# Side-chain changes in an antibody Fv directed at an Mth938-like domain-containing protein

This site on the Mth938-like domain-containing protein poses a problem of mixed chemistry. Arginines, a lysine and glutamates lie among exposed aromatic rings, so a binder must complement charges of both signs while covering nonpolar surface. All structures and changes in binding described here are computed, not measured.

Target sequence: MAVPKIDSYHFGMIVIDGRPYLRDVIIYPDRVEGKWWREEGHSVAPADVWEVLQSPPEVLVIGQGSAGRMEVPDETRQRLRQAGIEVIAEPTARACETYHRLCEKRRVVAALHLTC

Starting Fv: VH: EVQLVESGGGLVQPGGSLRLSCAASGFTDSKYWMHWVRKAPGKGLEWVARIRSVTLITRYADSVKGRFTISADTSKNTAYLQMNSLRAEDTAVYYCSRDDLTDDEDDIYWGQGTLVTVSS VL: DIQMTQSPSSLSASVGDRVTITCRASQDIYHDLAWYQEKPGKAPKLLIYSATSLQSGVPSRFSGSRSGTDFTLTISSLQPEDFATYYCQQQRDYPLTFGQGTKVEIK

This is the structural model for those sequences.
């Protein structure tokens, strides 16, 4: 089965495999979850990426929002690295480009914040 | 054929306690949010509490914070609402609601509700 | 907390009428809004999610729209089974607040 393809991203909306999403998403190699929710809206805690920690990809790409303001704290980065995951955190438009570059070559998960 | 069944409602005096249960059956997804929502007589719907599956992180409405505790027993597919220090204004039908996180469609399910009456 | 101001609180309408119900959010909630229908003795029923998306199994006479922080539920041609109370609920941030509700009654 082909990995999900990001068709476009704009503030507050991402189109993946022809389908629009208006809420934050996690893209797994085999599916898209359109309801990625964080307990603190501008910060990624380990609980917010729990499934990633339980089934580690090679790379986790984190879209930090349109202006890159969503934080990925050191605790979360360390937990991910301890699980053998390479973490790439970027403003969401750049994160989409990085996902596109990597998704056919490596096992990649992308967790994308679509707004501020 | 999924189903949510609330139980444990009844008549209780002010200051008393009651524990509601929400038994889930037929669900296959292990990732979900479980909510309690209530409707008081003559009033609208009010969100009360949420527990997130797996991590068990909870959230509460200010009106119940410190008095109510939401919990879950995944081995029994059951969520609970422990209600302490009950007040007359807590009188309501209490619904459990489950939001499955399996894909981009809203898989939101509701139980039938259980009545809690707080009265002298 | 995000407050949802819903109007009107009630309305009377006849079968076949176009009905419009509005909610205003106290701050930007983007598209994170749901519309529910409630009938006496029944659990709430989801009609619209993400402000504009029709839930599976809900008749196409129901539609939702958004303009900034203003949200609208429209019933294009009211049917006898549509006499109920309607609620918006914002789903952006906890607590997940509801509007006060709109009771749609037979004229």
């Amino acid at each position: 089965m082909a990995v999900p393809k990001i068709d476009s991203y704009h503030f507050g909306m991402i189109v993946i495999d022809g389908r629009p999403y208006l809420r934050d998403v996690i893209i797994y190699p085999d599916r898209v979850e359109g309801k990625w929710w964080r307990e603190e809206g501008h910060s990624v805690a380990p609980a917010d990426v729990w499934e990633v920690l339980q089934s580690p990809p090679e790379v986790l790409v984190i879209g930090q929002g349109s202006a890159g303001r969503m934080e990925v704290p050191d605790e979360t980065r360390q937990r991910l690295r301890q699980a053998g995951i390479e973490v790439i955190a970027e403003p969401t438009a750049r994160a989409c480009e990085t996902y596109h570059r990597l998704c056919e070559k490596r096992r990649v998960v992308a967790a994308l914040h679509l707004t501020c | 054929e999924v189903q949510l069944v609330e139980s444990g409602g009844g008549l209780v005096q002010p200051g008393g306690s009651l524990r509601l249960s929400c038994a889930a059956s037929g669900f296959t997804d292990s990732k979900y949010w479980m909510h309690w929502v209530r409707k008081a007589p003559g009033k609208g719907l009010e969100w009360v509490a949420r527990i997130r599956s797996v991590t068990l992180i909870t959230r509460y409405a200010d009106s119940v914070k410190g008095r109510f505790t939401i919990s879950a027993d995944t081995s029994k597919n059951t969520a609970y609402l422990q209600m302490n220090s009950l007040r007359a204004e807590d009188t309501a039908v209490y619904y459990c609601s489950r939001d499955d996180l399996t894909d981009d469609e809203d898989d939101i399910y509701w139980g039938q509700g259980t009545l809690v009456t707080v009265s002298s | 907390d995000i407050q949802m101001t819903q109007s009107p609180s009630s309305l009377s309408a006849s079968v076949g009428d176009r009905v419009t119900i509005t909610c205003r959010a106290s701050q930007d909630i983007y598209h994170d809004l749901a519309w529910y229908q409630e009938k006496p003795g029944k659990a709430p029923k989801l009609l619209i999610y993400s402000a504009t998306s029709l839930q599976s199994g809900v008749p196409s006479r129901f539609s939702g729209s958004r303009s900034g922080t203003d949200f609208t539920l429209t019933i294009s041609s009211l049917q006898p089974e549509d006499f109920a109370t309607y609620y918006c609920q914002q789903q952006r941030d906890y607590p997940l607040t509801f509007g006060q509700g709109t009771k749609v009654e037979i004229k």

Numbering is sequential along each chain, and antibody residues are marked heavy or light. Each mutant is built on and compared with the parent, the best design up to that point.

## 1. Heavy K31R, heavy D106Y and light R92S

Heavy K31 in CDR-H1 forms salt bridges with target E33 and E51, close to the like charge of target R31. Heavy D106 in CDR-H3 pairs with target R23 and K35, and light R92 in CDR-L3 hydrogen-bonds to target T115. With these changes, the parent is predicted to be much the better binder.

The mutant has no reliable pose. Crowding near target R31 or loss of polar contacts could contribute, but the effects cannot be separated.

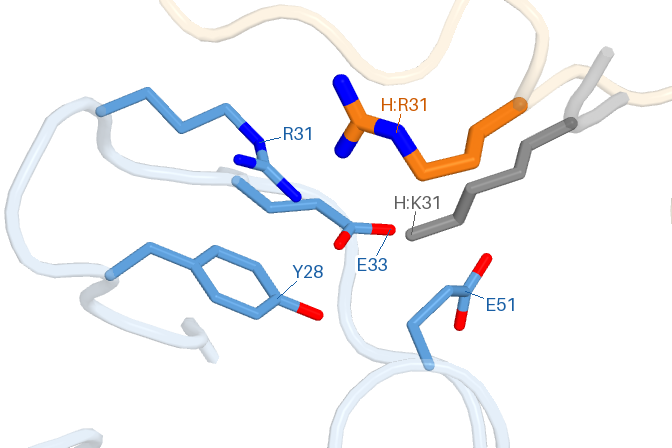
Heavy K31R beside target Y28, R31, E33 and E51, with the old side chain gray, the new one orange and target residues blue. These views use one predicted model apiece and draw its polar contacts as dashes; some don't hold up in repeat predictions, and the text doesn't count them.

## 2. Heavy V54Q, heavy I57V and light Q91S

In CDR-H2, heavy V54 rests against target W50 and heavy I57 against target E39. Light Q91 in CDR-L3 only grazes target R23 and W37. The combination is predicted to reduce affinity.

Each replacement keeps its predecessor's partners, and heavy R59 gains a salt bridge to target E40. The contacts do not explain the decline.

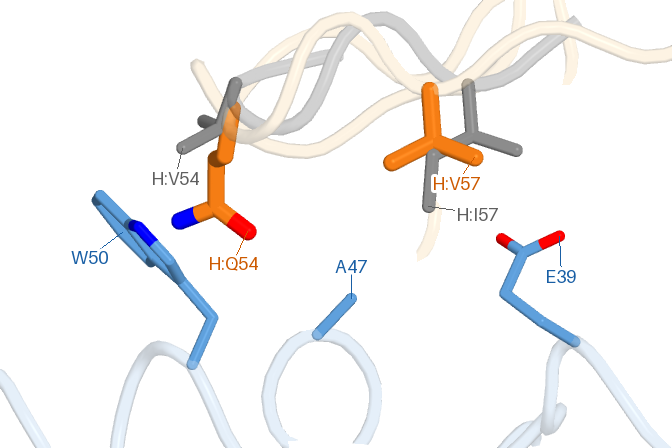
Heavy I57V and V54Q with target E39, A47 and W50.

## 3. Heavy R52I and heavy I57T

Heavy R52 in CDR-H2 hydrogen-bonds to the backbone of target W37, while heavy I57 lies against target E39. Relative to the parent, modelled binding deteriorates sharply.

No dependable complex emerges. Isoleucine cannot donate the arginine's hydrogen bond, a plausible cost, although the threonine may share responsibility.

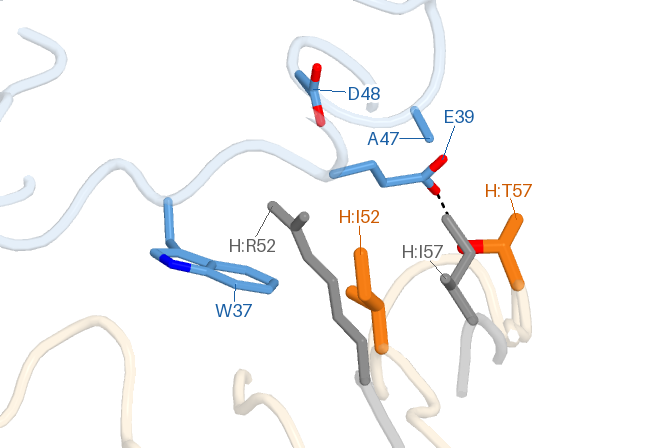
Heavy I57T and R52I with target W37, E39, A47 and D48.

## 4. Heavy T55S

Heavy T55 in CDR-H2 sits against the indole of target W50. The serine mutant behaves in the model as a severely compromised binder.

Its placement on the target is uncertain. Serine keeps the hydroxyl but lacks the methyl group, suggesting that threonine's nonpolar contact, or the loop shape its branching supports, matters greatly.

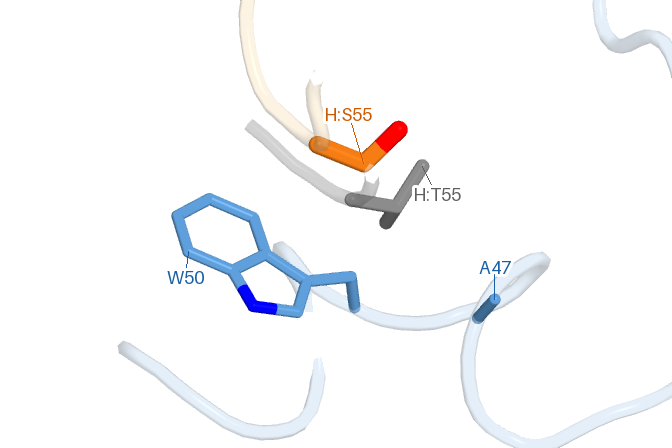
Heavy T55S with target A47 and W50.

## 5. Heavy D106Q

The carboxylate of heavy D106 pairs with target R23 and K35. With glutamine in its place, binding is expected to be roughly maintained.

The neutral amide only brushes those residues. The salt bridges apparently give little net benefit, perhaps because pairing charges also means stripping water from them.

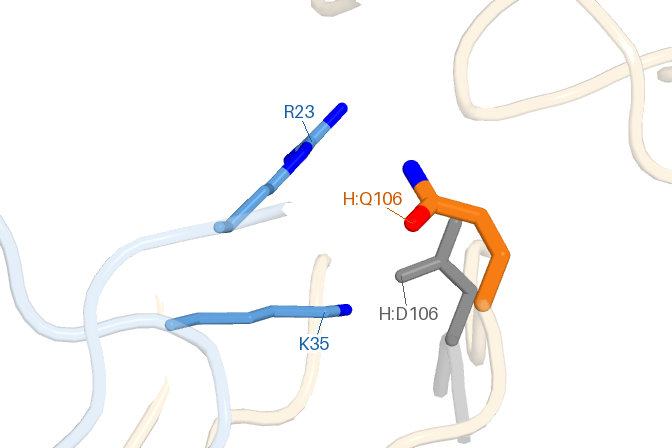
Heavy D106Q with target R23 and K35.

## 6. Heavy I57T, heavy D106N and light Y30E

Heavy I57 contacts target E39, and heavy D106 pairs with target R23 and K35. Light Y30 in CDR-L1 covers target F11 and T115. If all three change, the parent is predicted to bind far better.

The mutant cannot be placed with confidence. Since heavy position 106 tolerates an amide in mutant 5, suspicion falls more on the threonine and on the glutamate, which puts charge against a nonpolar patch.

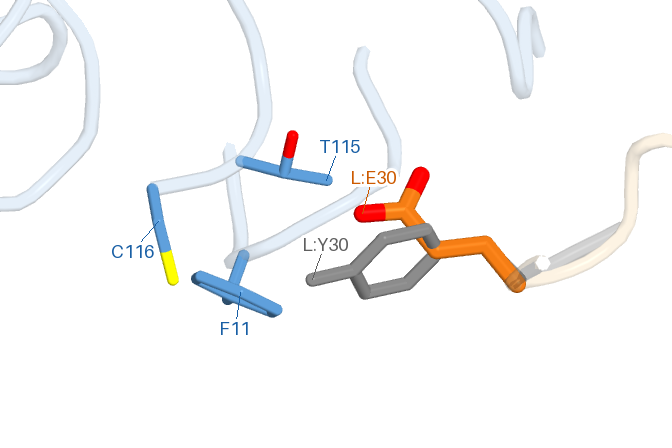
Light Y30E, laid onto the parent's pose, with target F11, T115 and C116.

## 7. Heavy D99W and light Q91F

Heavy D99 in CDR-H3 forms a salt bridge with target K35, and light Q91 lies at the edge of contact with target R23 and W37. The pair is predicted to be strongly affinity-reducing.

No trustworthy pose results. Losing the lysine's partner or overfilling the space with aromatic rings could be responsible.

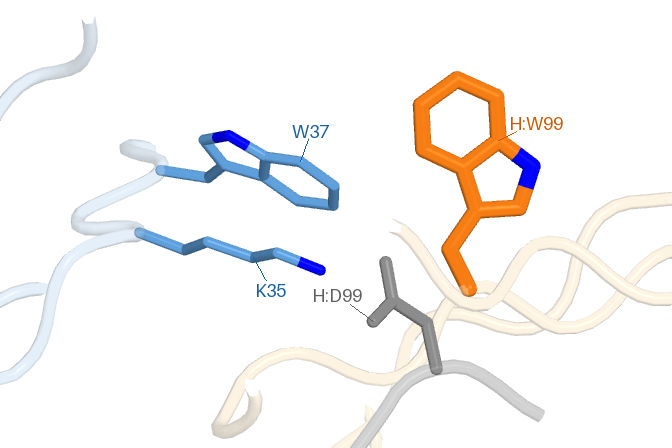
Heavy D99W with target K35 and W37.

## 8. Heavy D106E

This change lengthens the acid that pairs with target R23 and K35. Computed binding stays about level with the parent's.

Glutamate keeps the salt bridge to target R23 but not to K35. Together with mutant 5, this suggests that neither exact reach nor charge is critical here.

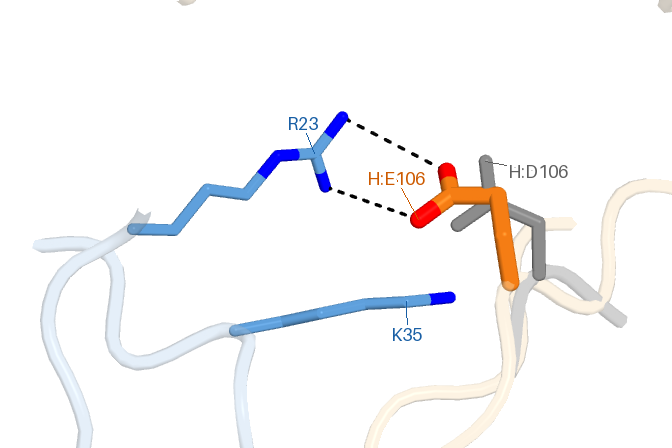
Heavy D106E with target R23 and K35.

## 9. Heavy R50Y, heavy R59M and heavy L101H

Heavy R50 and R59 in CDR-H2 form salt bridges with target E39, whose backbone also accepts a hydrogen bond from heavy R59. Heavy L101 in CDR-H3 lies along target K35. The mutant is modelled as a much poorer binder.

Its binding mode is unresolved. Removing the positive charges around target E39 is a likely cause, though the histidine's effect is not isolated.

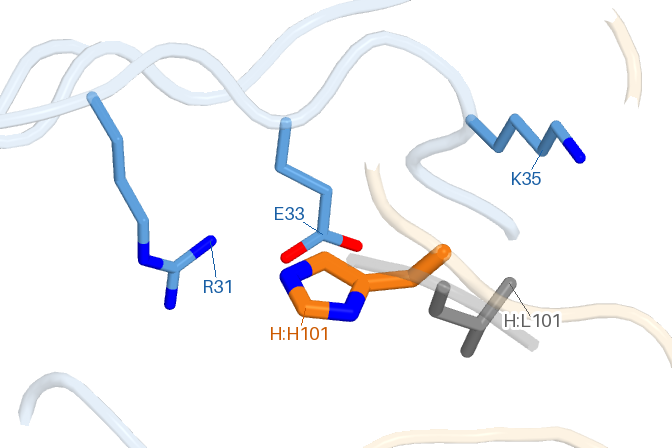
Heavy L101H with target R31, E33 and K35.

## 10. Heavy W33F, heavy I57V and light Q91F

Heavy W33 in CDR-H1 packs against target W37, heavy I57 meets target E39, and light Q91 skims target R23 and W37. With these changes applied, binding is expected to be reduced.

Heavy F33 and V57 keep the same partners, and light F91 leans on target R23. Heavy R59 gains a salt bridge to target E40, while heavy K31 stops packing against target E51. The shared heavy I57V and similar outcome of mutant 2 hint that shortening this side chain is costly.

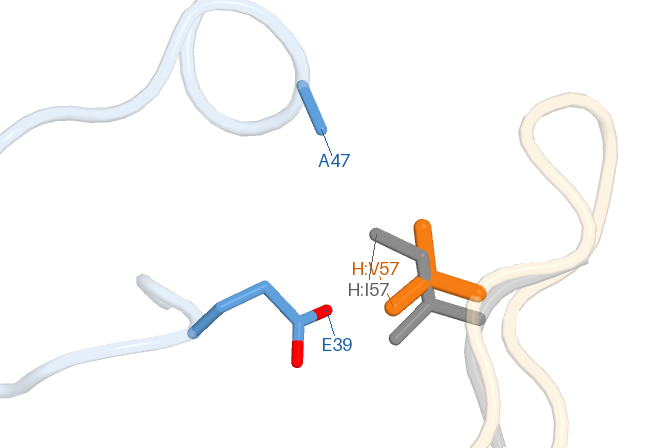
Heavy I57V with target E39 and A47.

## 11. Heavy W33F and heavy D104W

Heavy W33 contacts target W37, and heavy D104 in CDR-H3 forms a salt bridge with target R19. With both changed, the mutant is predicted to outperform the parent, and so replaces it.

Heavy F33 still meets target W37. Heavy W104 lies against target R19 and makes a backbone hydrogen bond with it. Heavy K31 adds a hydrogen bond to target Y28 and packing against E33. Closer contact at the arginine may outweigh the lost ion pair, but neither change can be credited alone.

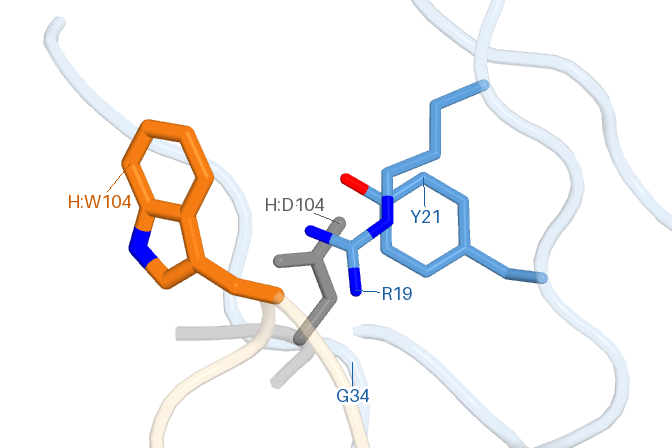
Heavy D104W with target R19, Y21 and G34.

## 12. Heavy V54G

Heavy V54 rests on target W50, and glycine removes its side chain entirely. The change is predicted to enhance affinity and is carried forward.

Glycine scarcely reaches target W50, but heavy R52 gains a salt bridge to target E51, heavy T55 contacts target A47, and heavy W104 contacts target Y21. Heavy K31 gives up its new contacts with target Y28 and E33 and no longer lies close to target R31. Less bulk or greater backbone freedom probably lets CDR-H2 settle better, which the glutamine of mutant 2 would not offer.

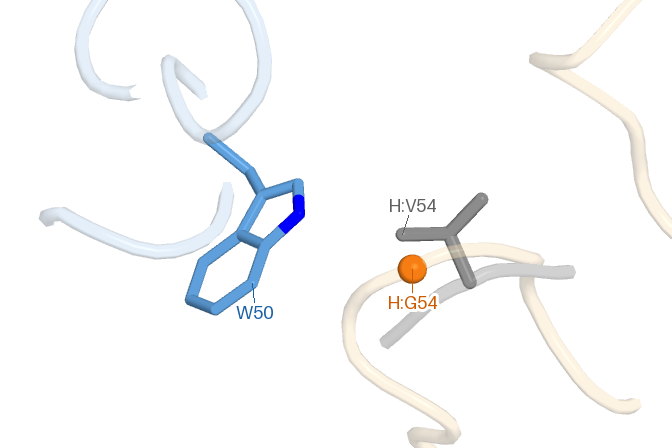
Heavy V54G with target W50.

## 13. Heavy I57T

Heavy I57 still lies against target E39 in the new parent. On changing it to threonine, predicted binding deteriorates.

Threonine hydrogen-bonds to target E39. Heavy R52 regains its bond to the target W37 backbone, and light S50 and L96 contact target L22 and W37, respectively. Despite these additions, isoleucine's larger nonpolar surface seems more valuable, consistent with every mutant carrying valine or threonine here.

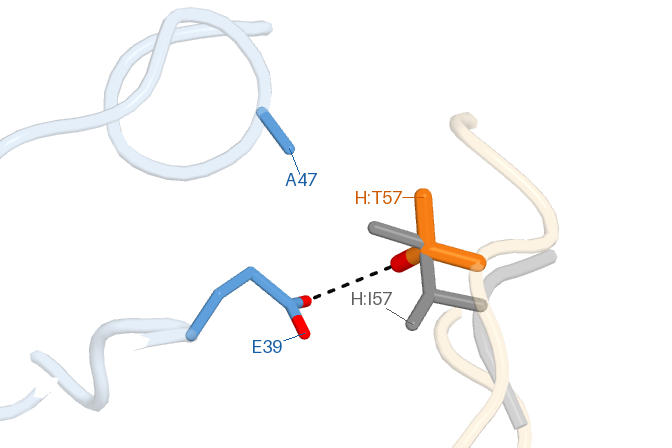
Heavy I57T with target E39 and A47.

## 14. Heavy D103T, heavy W104D and heavy D107N

In CDR-H3, heavy D103 grazes target G34, heavy W104 covers target R19 and Y21, and heavy D107 has no consistent target contact. The mutant behaves in the model as an improved binder and becomes the parent.

Heavy T103 forms a backbone-to-backbone hydrogen bond with target G34. The restored heavy D104 packs against target R19 and Y21, with a salt bridge and backbone hydrogen bond to the former and a hydrogen bond to the latter. Heavy N107 makes no steady contact, and heavy T102 loses its packing against target E33. Removing neighbouring acids may help the loop seat heavy D104, though individual contributions are unresolved. Tryptophan is evidently not required here.

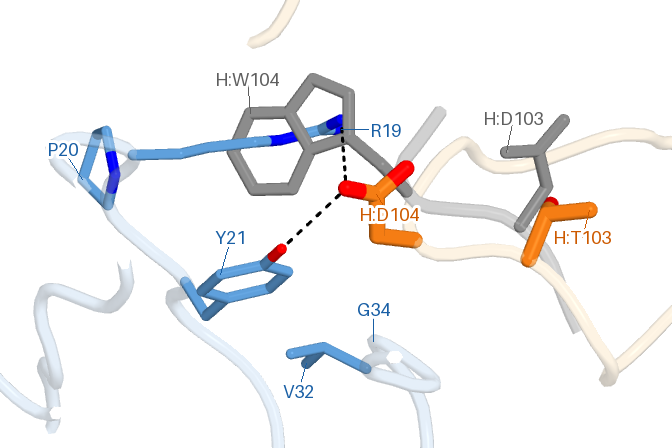
Heavy W104D and D103T with target R19, P20, Y21, V32 and G34.

## What the predictions favor at this site

Mutant 14 is the best design overall, with a confidently modelled interface and far better predicted binding than the start. It carries heavy W33F, V54G, D103T and D107N.

Final Fv: VH: EVQLVESGGGLVQPGGSLRLSCAASGFTDSKYFMHWVRKAPGKGLEWVARIRSGTLITRYADSVKGRFTISADTSKNTAYLQMNSLRAEDTAVYYCSRDDLTTDEDNIYWGQGTLVTVSS VL: DIQMTQSPSSLSASVGDRVTITCRASQDIYHDLAWYQEKPGKAPKLLIYSATSLQSGVPSRFSGSRSGTDFTLTISSLQPEDFATYYCQQQRDYPLTFGQGTKVEIK

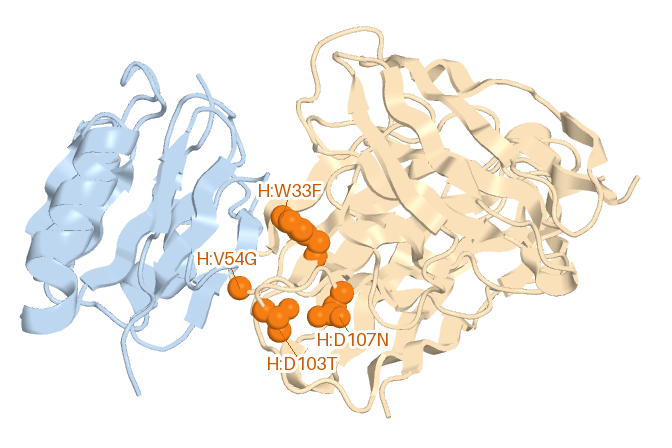
The final complex, with the target pale blue, the binder pale orange and side chains that differ from the start as orange spheres.

The predictions favor basic residues at heavy 31, 50, 52 and 59, facing target E33, E39 and E51, and acids at heavy 99 and 104, facing target K35 and R19. Aromatic rings at heavy 33 and light 94 meet target W37, and light Y30 covers target F11. Most of these preferences rest on retained contacts and combined changes.

Single changes give firmer guidance: glycine at heavy 54, threonine at heavy 55 against target W50, and isoleucine at heavy 57 against target E39. Heavy 106 accepts aspartate, glutamate or glutamine. The predictions argue against trimming heavy 55 or 57 and, less directly, against removing the arginines around target E39 or placing a charge against target F11. An added hydrogen bond or salt bridge does not by itself signal better predicted binding.